# Replacing side chains in a minibinder against a DUF1871 family protein

The target was a DUF1871 family protein from Acidobacteriota, or possibly one domain of it. Its site combined helices and loops, with acidic side chains and backbone groups surrounding a hydrophobic patch.

Target sequence: MMDKGESRQIRVQIRHVLLDVWDPIGVKDVPNAQDEYDSYIGRVYELLMGNSPDRELAEYLFAVVRDDMGLDGAKISDMNATVKALREIQIIPVDSN

Starting sequence of the 94-residue binder: QKSLVERFDSRAKSKLARYSSVFSEEFLERLRRRATKIFAASGLMTKEELDEALEEAVEESAEETDLPSSKKKRALKILKYFFRRAIRRLRRLQ

Here is the predicted structure of the unmutated complex.
Amino acid sequence: MMDKGESRQIRVQIRHVLLDVWDPIGVKDVPNAQDEYDSYIGRVYELLMGNSPDRELAEYLFAVVRDDMGLDGAKISDMNATVKALREIQIIPVDSN
Amino acid sequence: QKSLVERFDSRAKSKLARYSSVFSEEFLERLRRRATKIFAASGLMTKEELDEALEEAVEESAEETDLPSSKKKRALKILKYFFRRAIRRLRRLQ
Repeated sequence: MMDKGESRQIRVQIRHVLLDVWDPIGVKDVPNAQDEYDSYIGRVYELLMGNSPDRELAEYLFAVVRDDMGLDGAKISDMNATVKALREIQIIPVDSN
Repeated sequence: QKSLVERFDSRAKSKLARYSSVFSEEFLERLRRRATKIFAASGLMTKEELDEALEEAVEESAEETDLPSSKKKRALKILKYFFRRAIRRLRRLQ
């Protein structure tokens, strides 16, 4: 079971990937909108920690762009860079050492 | 007791103001007022009519405030996202 500190660190890294790599709305350079994608972090975390296939993660992100954001120009393959970046997230243990 | 239109307007004021580092306050204010009028009429609109109305709101607000053409597409994405979330949230209150 992941402790709260490790879960928080992973969620912070997910936020950064969603802002820096995904960013379908274009808010990465807006200081007061850095939480814009926070509602999607929980599901991404579940998919990553549940060892879901890359396709399932890409399908989720694509569905958000089409259904929540209403952006019709996206392709599911546009999510591949974001999925790769999410898989590269390093778990940094919360350790007093 | 606030109406749905008043609740939409209040939410729009709060959420759009977050983009003042990218868009002028006058642009955001004009966009908010147009978006609220669109919301009030939206129950009788098709998706195509709504999309056209939102695009027109961005174009007219941009013209009135000399918004650079390069920012119009981002403004439309933000407006569409805000509008869709706002409708879903406010319709759950019924």

All structures and effects on binding described here were computed by a prediction model, not measured in a laboratory.

The starting binder met the target with two helices. From helix 1, R18 paired with target D35 and E36, while Y19 lay against target V27, V30 and A33. From helix 4, Y81 nestled among target I25, E36, Y40, D68 and M69, flanked by the binder's basic R74, K77, R84, R85 and R88. Each variant was compared with its parent sequence, the best design up to that point.

## S to P at position 24 and R to Y at position 84

These replacements greatly weakened predicted binding. Binder position 24, in a loop, made no lasting target contact as either serine or proline. In helix 4, R84 had rested against target G70, which the tyrosine only grazed. Removing a positive charge near target D67 and D68 may have hurt, although this variant could not separate that from an effect of proline on the loop.

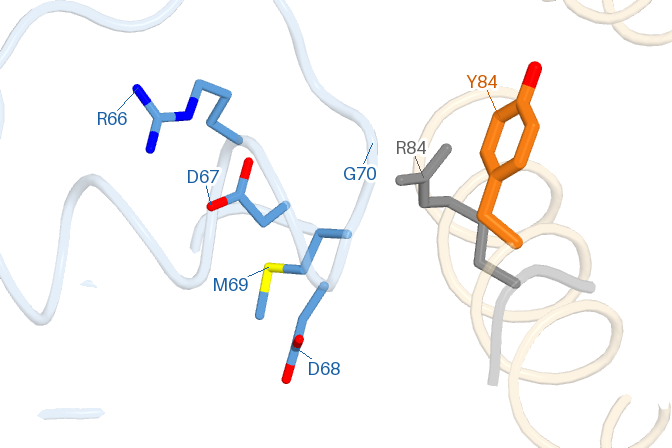
R to Y at position 84, with the old side chain gray, the new one orange and target residues R66 to G70 blue. Each close-up shows one of several predicted models, with close polar atoms joined by dashes; only those that persist from model to model count as bonds in the text.

## R to E at position 18 and V to M at position 22

The computed effect of this helix 1 pair was strongly detrimental. Binder R18 had formed salt bridges with target D35 and E36, whereas glutamate placed a negative charge beside both. M22 made fuller contact with target V30 than valine had, but charge repulsion probably outweighed any benefit.

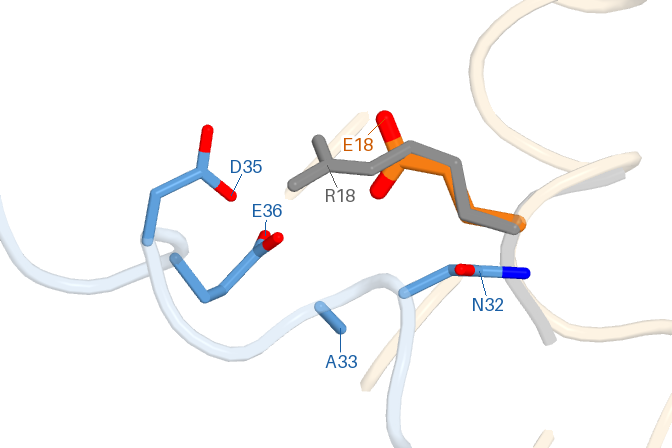
R to E at position 18, beside target N32, A33, D35 and E36.

## R to Y at position 84

This variant was predicted to bind much less strongly than the parent sequence. Tyrosine lay against target G70, as arginine had, but binder I78 lost its packing against target I25, and binder Y81 its hydrogen bond to target Y40. The replacement was thus damaging without the proline, perhaps because a rigid, neutral ring suited this acidic stretch less than a flexible cation.

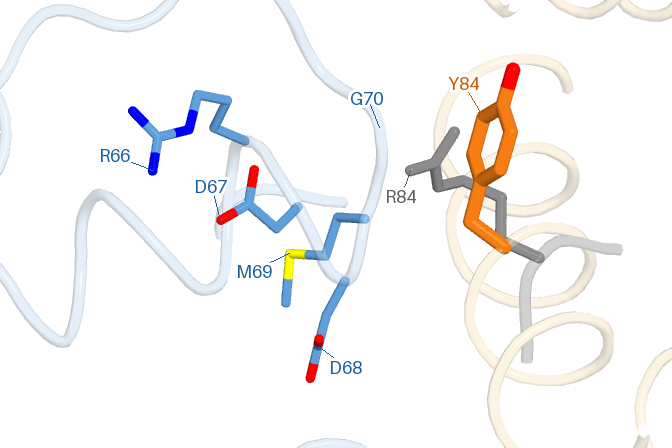
R to Y at position 84, near target D67, D68, M69 and G70.

## K to E at position 80 and R to L at position 85

The modelled consequence was greatly weakened binding. In the parent's helix 4, K80 had brushed target M69 and G70, and R85 had hydrogen-bonded to target S39. The variant could not be placed reliably on the target, so its contacts were unknown. Removing two positive charges and adding a negative one plausibly reduced attraction to the acidic site.

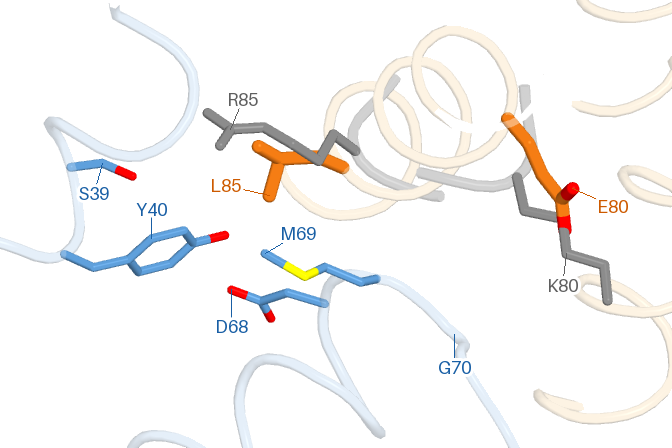
K to E at position 80 and R to L at position 85, with target S39, Y40, D68, M69 and G70.

## K to L at position 77 and Y to D at position 81

Together these helix 4 replacements sharply reduced predicted binding. Binder K77 had leaned on target I25 and L71, and Y81 had filled the middle of the site. No dependable arrangement of the new complex emerged. Putting a small acid in place of a ring between target E36 and D68 was the likelier cause, though neither change was tested alone.

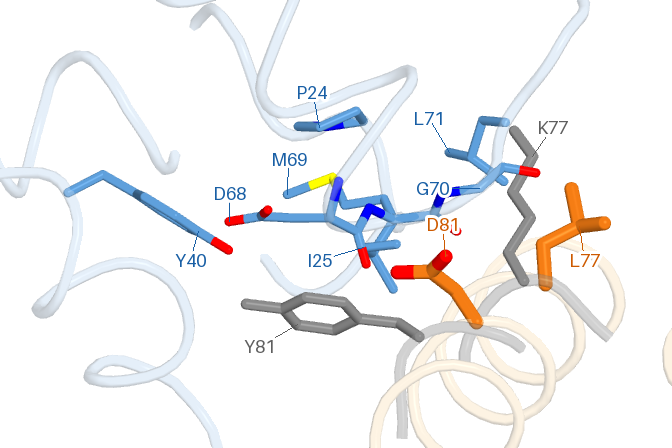
K to L at position 77 and Y to D at position 81, overlaid on the parent's pose near target I25, Y40, D68, M69 and L71.

## R to H at position 74

The effect on predicted binding was favorable. In helix 4, R74 had touched target G26, hydrogen-bonded to its backbone and formed a salt bridge with target D29. Histidine gave up the salt bridge but bonded to the backbones of both I25 and G26, while binder I78 eased away from I25. A compact polar ring apparently matched this target loop better than a long charged chain. H74 was carried forward in the new parent sequence.

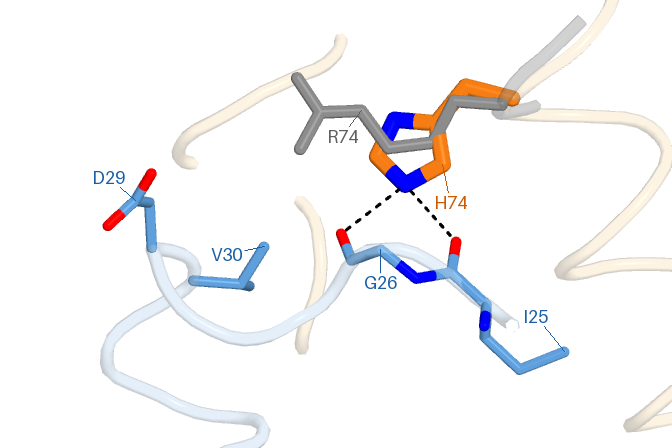
R to H at position 74, beside target I25, G26, D29 and V30.

## H to Y at position 74

This variant was expected to bind far more weakly than its parent. Tyrosine contacted target G26 and kept that backbone hydrogen bond, but lost the one to I25. Elsewhere, binder K77 gained a bond to the backbone of target P24, and binder Y19 slipped off target A33. The larger ring may have been unable to reproduce histidine's fit against the loop.

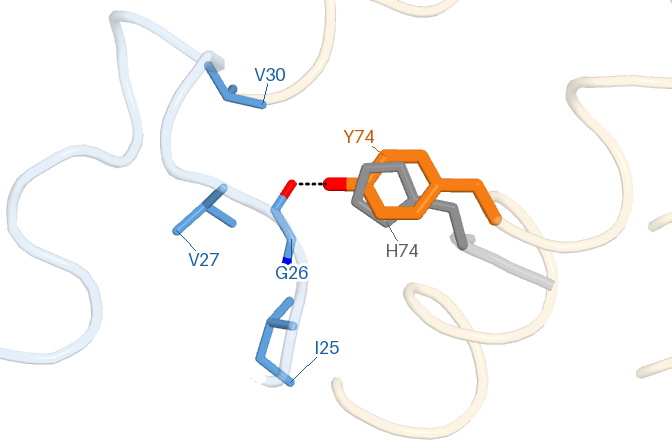
H to Y at position 74, beside target I25, G26, V27 and V30.

## Y to F at position 19

The computed result was weaker binding. Phenylalanine in helix 1 preserved the packing against target V27, V30 and A33, but lacked the hydroxyl that had hydrogen-bonded to target E36. Binder Y81 also drew away from target Y40 and D68. The hydroxyl at position 19 therefore seemed useful, possibly helping to seat the binder as a whole.

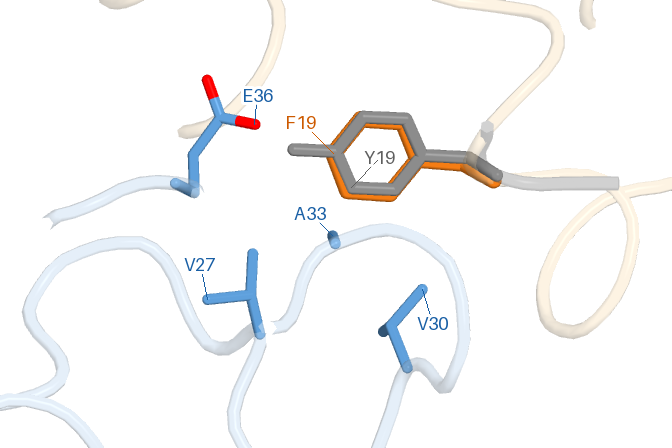
Y to F at position 19, among target V27, V30, A33 and E36.

## I to V at position 78

Shortening this helix 4 side chain weakened predicted binding. Both isoleucine and valine made only glancing contact with target I25, so their direct contacts did not explain the result. Binder Y81 lost its packing against target D68, hinting at an indirect effect.

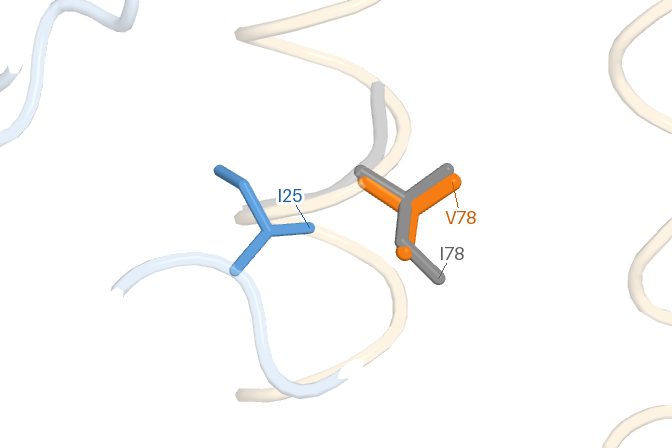
I to V at position 78, near target I25.

## R to Y at position 84, in the H74 parent

The modelled effect was severely detrimental. In this parent, R84 had hydrogen-bonded to the backbone of target D67 and lain along M69 and G70. Tyrosine retained only the G70 contact. A new salt bridge from binder R85 to target D68 evidently did not compensate, which suggested that arginine's reach to the backbone mattered alongside its charge.

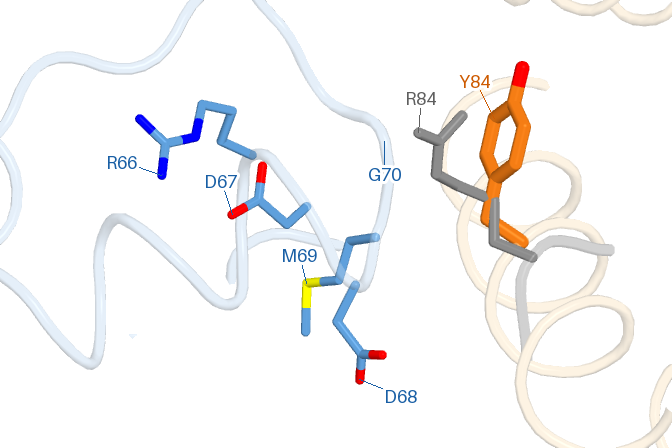
R to Y at position 84, alongside target R66 through G70.

## S to L at position 21 and V to Q at position 22

The variant bound much less strongly than the parent sequence in the prediction. In helix 1, L21 pressed against target P31, which serine had only skimmed, and Q22 maintained valine's contact with target V30. Across the interface, binder Y81 lost contact with target Y40 and D68. The added bulk may have shifted the binder, trading central packing for contact at the edge.

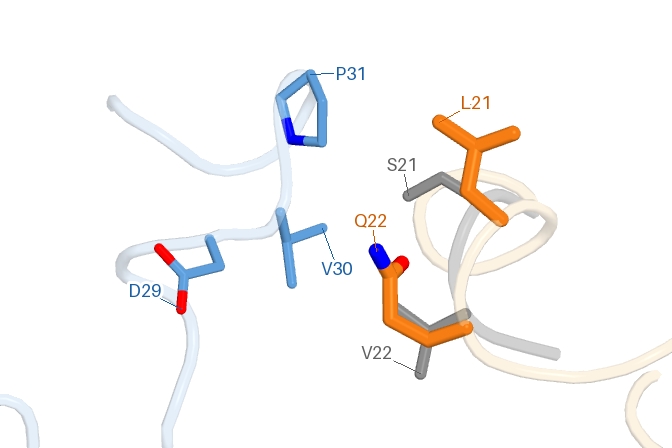
S to L at position 21 and V to Q at position 22, beside target D29, V30 and P31.

## Y to L at position 81

The consequence was a large loss of predicted binding. Binder Y81 had contacted target I25, E36, Y40, D68 and M69, with hydrogen bonds to Y40 and the E36 backbone. With leucine, the binder's position on the target became uncertain. Hydrophobicity alone appeared insufficient, probably because a shorter, branched side chain could not cover the same surface as a flat ring.

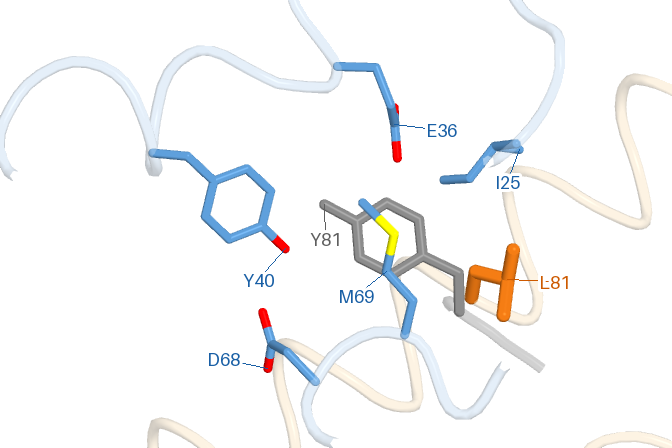
Y to L at position 81, with target I25, E36, Y40, D68 and M69.

## R to L at position 88

This replacement weakened computed binding. R88, late in helix 4, had lain against target D68 and formed a salt bridge with it, while leucine made no persistent target contact. Reaching that acid seemed to require a long, positively charged side chain.

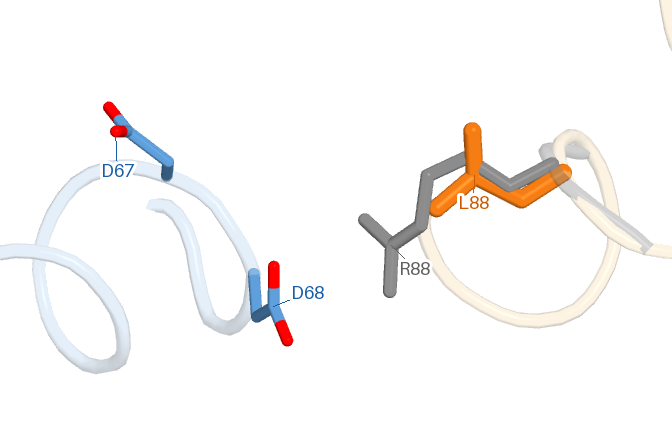
R to L at position 88, near target D67 and D68.

## R to Q at position 85 and R to L at position 88

The predicted effect of the pair was unfavorable. The binder lost the salt bridges from R85 to target E36 and from R88 to target D68, although Q85 found a hydrogen bond to the D68 backbone. Because leucine at position 88 had caused a comparable setback alone, the glutamine's contribution remained unclear.

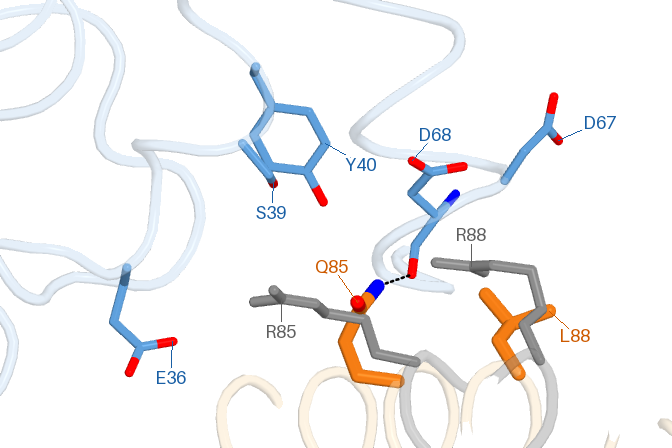
R to Q at position 85 and R to L at position 88, with target E36, S39, Y40, D67 and D68.

## S to V at position 21 and R to Q at position 88

This variant was modelled as binding far less tightly than its parent. Binder V21 settled against target V30, which serine had scarcely reached, but Q88 lost arginine's salt bridge to target D68 and found no stable partner. The missing charge probably contributed. Both variants that enlarged position 21 fared badly, though neither isolated that change.

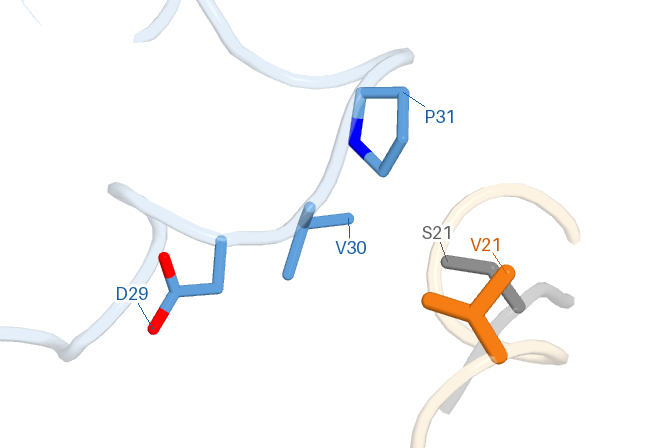
S to V at position 21, beside target D29, V30 and P31.

## R to K at position 18 and Y to F at position 81

The predicted consequence was strengthened binding. Binder K18 kept arginine's contact with target N32 and its salt bridge to D35, adding packing against A33 and a salt bridge to E36. Binder F81 gave up tyrosine's hydrogen bonds, but retained its packing partners and also reached target Y37. Binder K77 and K80 gained hydrogen bonds to the backbones of target P24 and G70, respectively.

The ring at position 81 thus appeared to matter more than its hydroxyl, although neither replacement could be credited alone. Both joined H74 in the parent sequence.

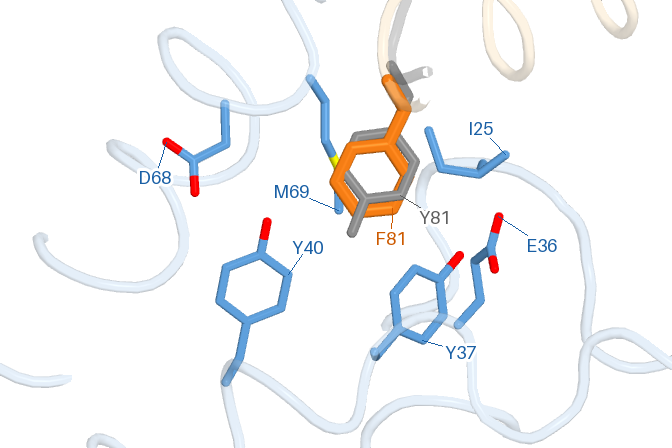
Y to F at position 81, among target I25, E36, Y37, Y40, D68 and M69.

## H to L at position 74 and R to Y at position 84

These replacements lowered the expected binding strength. Binder L74 touched target I25, but its side chain could not form histidine's hydrogen bonds to the I25 and G26 backbones. Binder Y84 kept only target G70, losing arginine's contacts with D67, D68 and M69. Binder R85 also lost its salt bridge to target E36. Since tyrosine at position 84 had already been harmful alone, any cost of the leucine was uncertain.

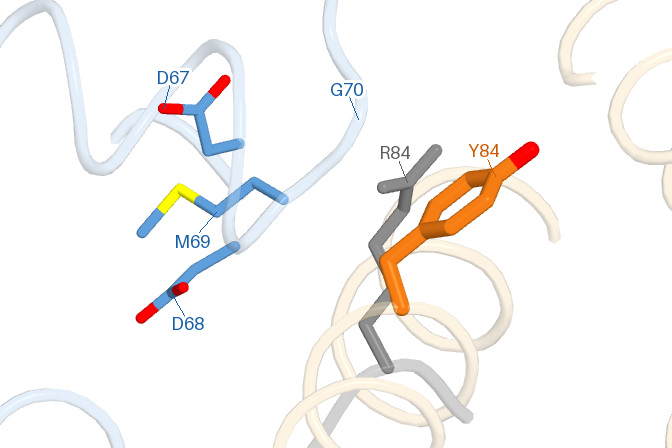
R to Y at position 84, facing target D67, D68, M69 and G70.

## S to T at position 3

The effect on computed binding was roughly neutral. Neither residue, in a loop near the binder's N terminus, held any steady contact with the target. Binder K18 lost its salt bridge to target E36 without an evident penalty. The parent sequence was retained.

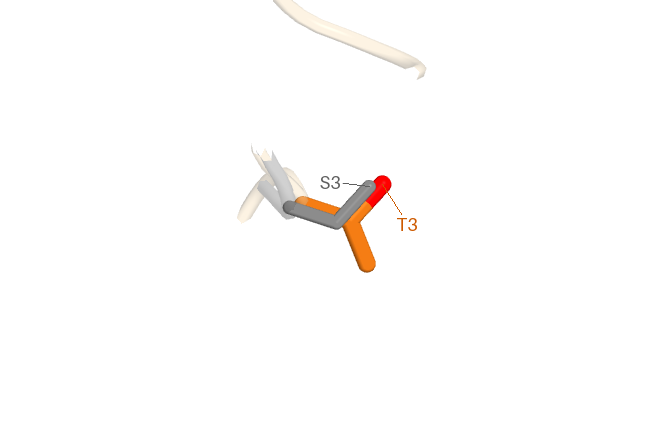
S to T at position 3, with no target residue close enough to be drawn.

## The resulting design and what the target favored

The best design carried R to K at position 18, R to H at position 74 and Y to F at position 81. It was predicted to bind far better than the starting design, with a confidently modelled interface.

Final sequence: QKSLVERFDSRAKSKLAKYSSVFSEEFLERLRRRATKIFAASGLMTKEELDEALEEAVEESAEETDLPSSKKKHALKILKFFFRRAIRRLRRLQ

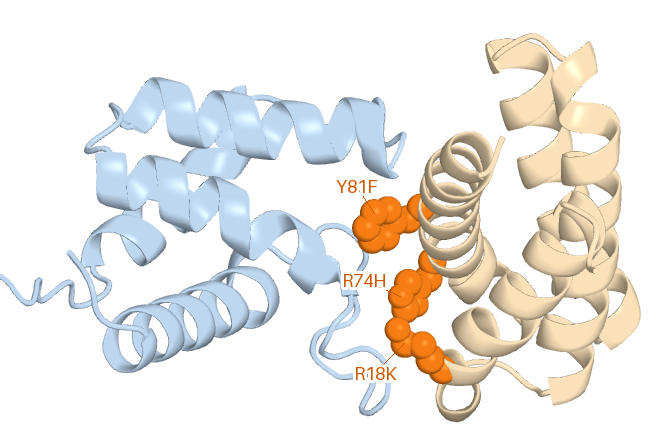
The final complex, with the target pale blue, the binder pale orange and side chains that differ from the start as orange spheres.

The predictions favored an aromatic ring at binder position 81, seated among target I25, Y37, Y40 and M69, with phenylalanine serving well in combination with K18. At binder position 19 they favored tyrosine, which combined hydrophobic packing with a hydrogen bond to target E36. At position 74 they preferred histidine, bonded to the backbone of target I25 and G26.

Around this center, they favored long, positively charged side chains: binder K18 facing target D35 and E36, R84 reaching the backbone of target D67, and R88 pairing with target D68. Binder K77, K80 and R85 added polar contacts, though none was tested alone.

The changes to avoid, according to the predictions, were a nonaromatic residue at binder position 81, tyrosine at 74 or 84, phenylalanine at 19, valine at 78 and loss of the charge at 88. Paired replacements also argued, less directly, against extra bulk at positions 21 and 22 and against acidic side chains facing this already acidic site.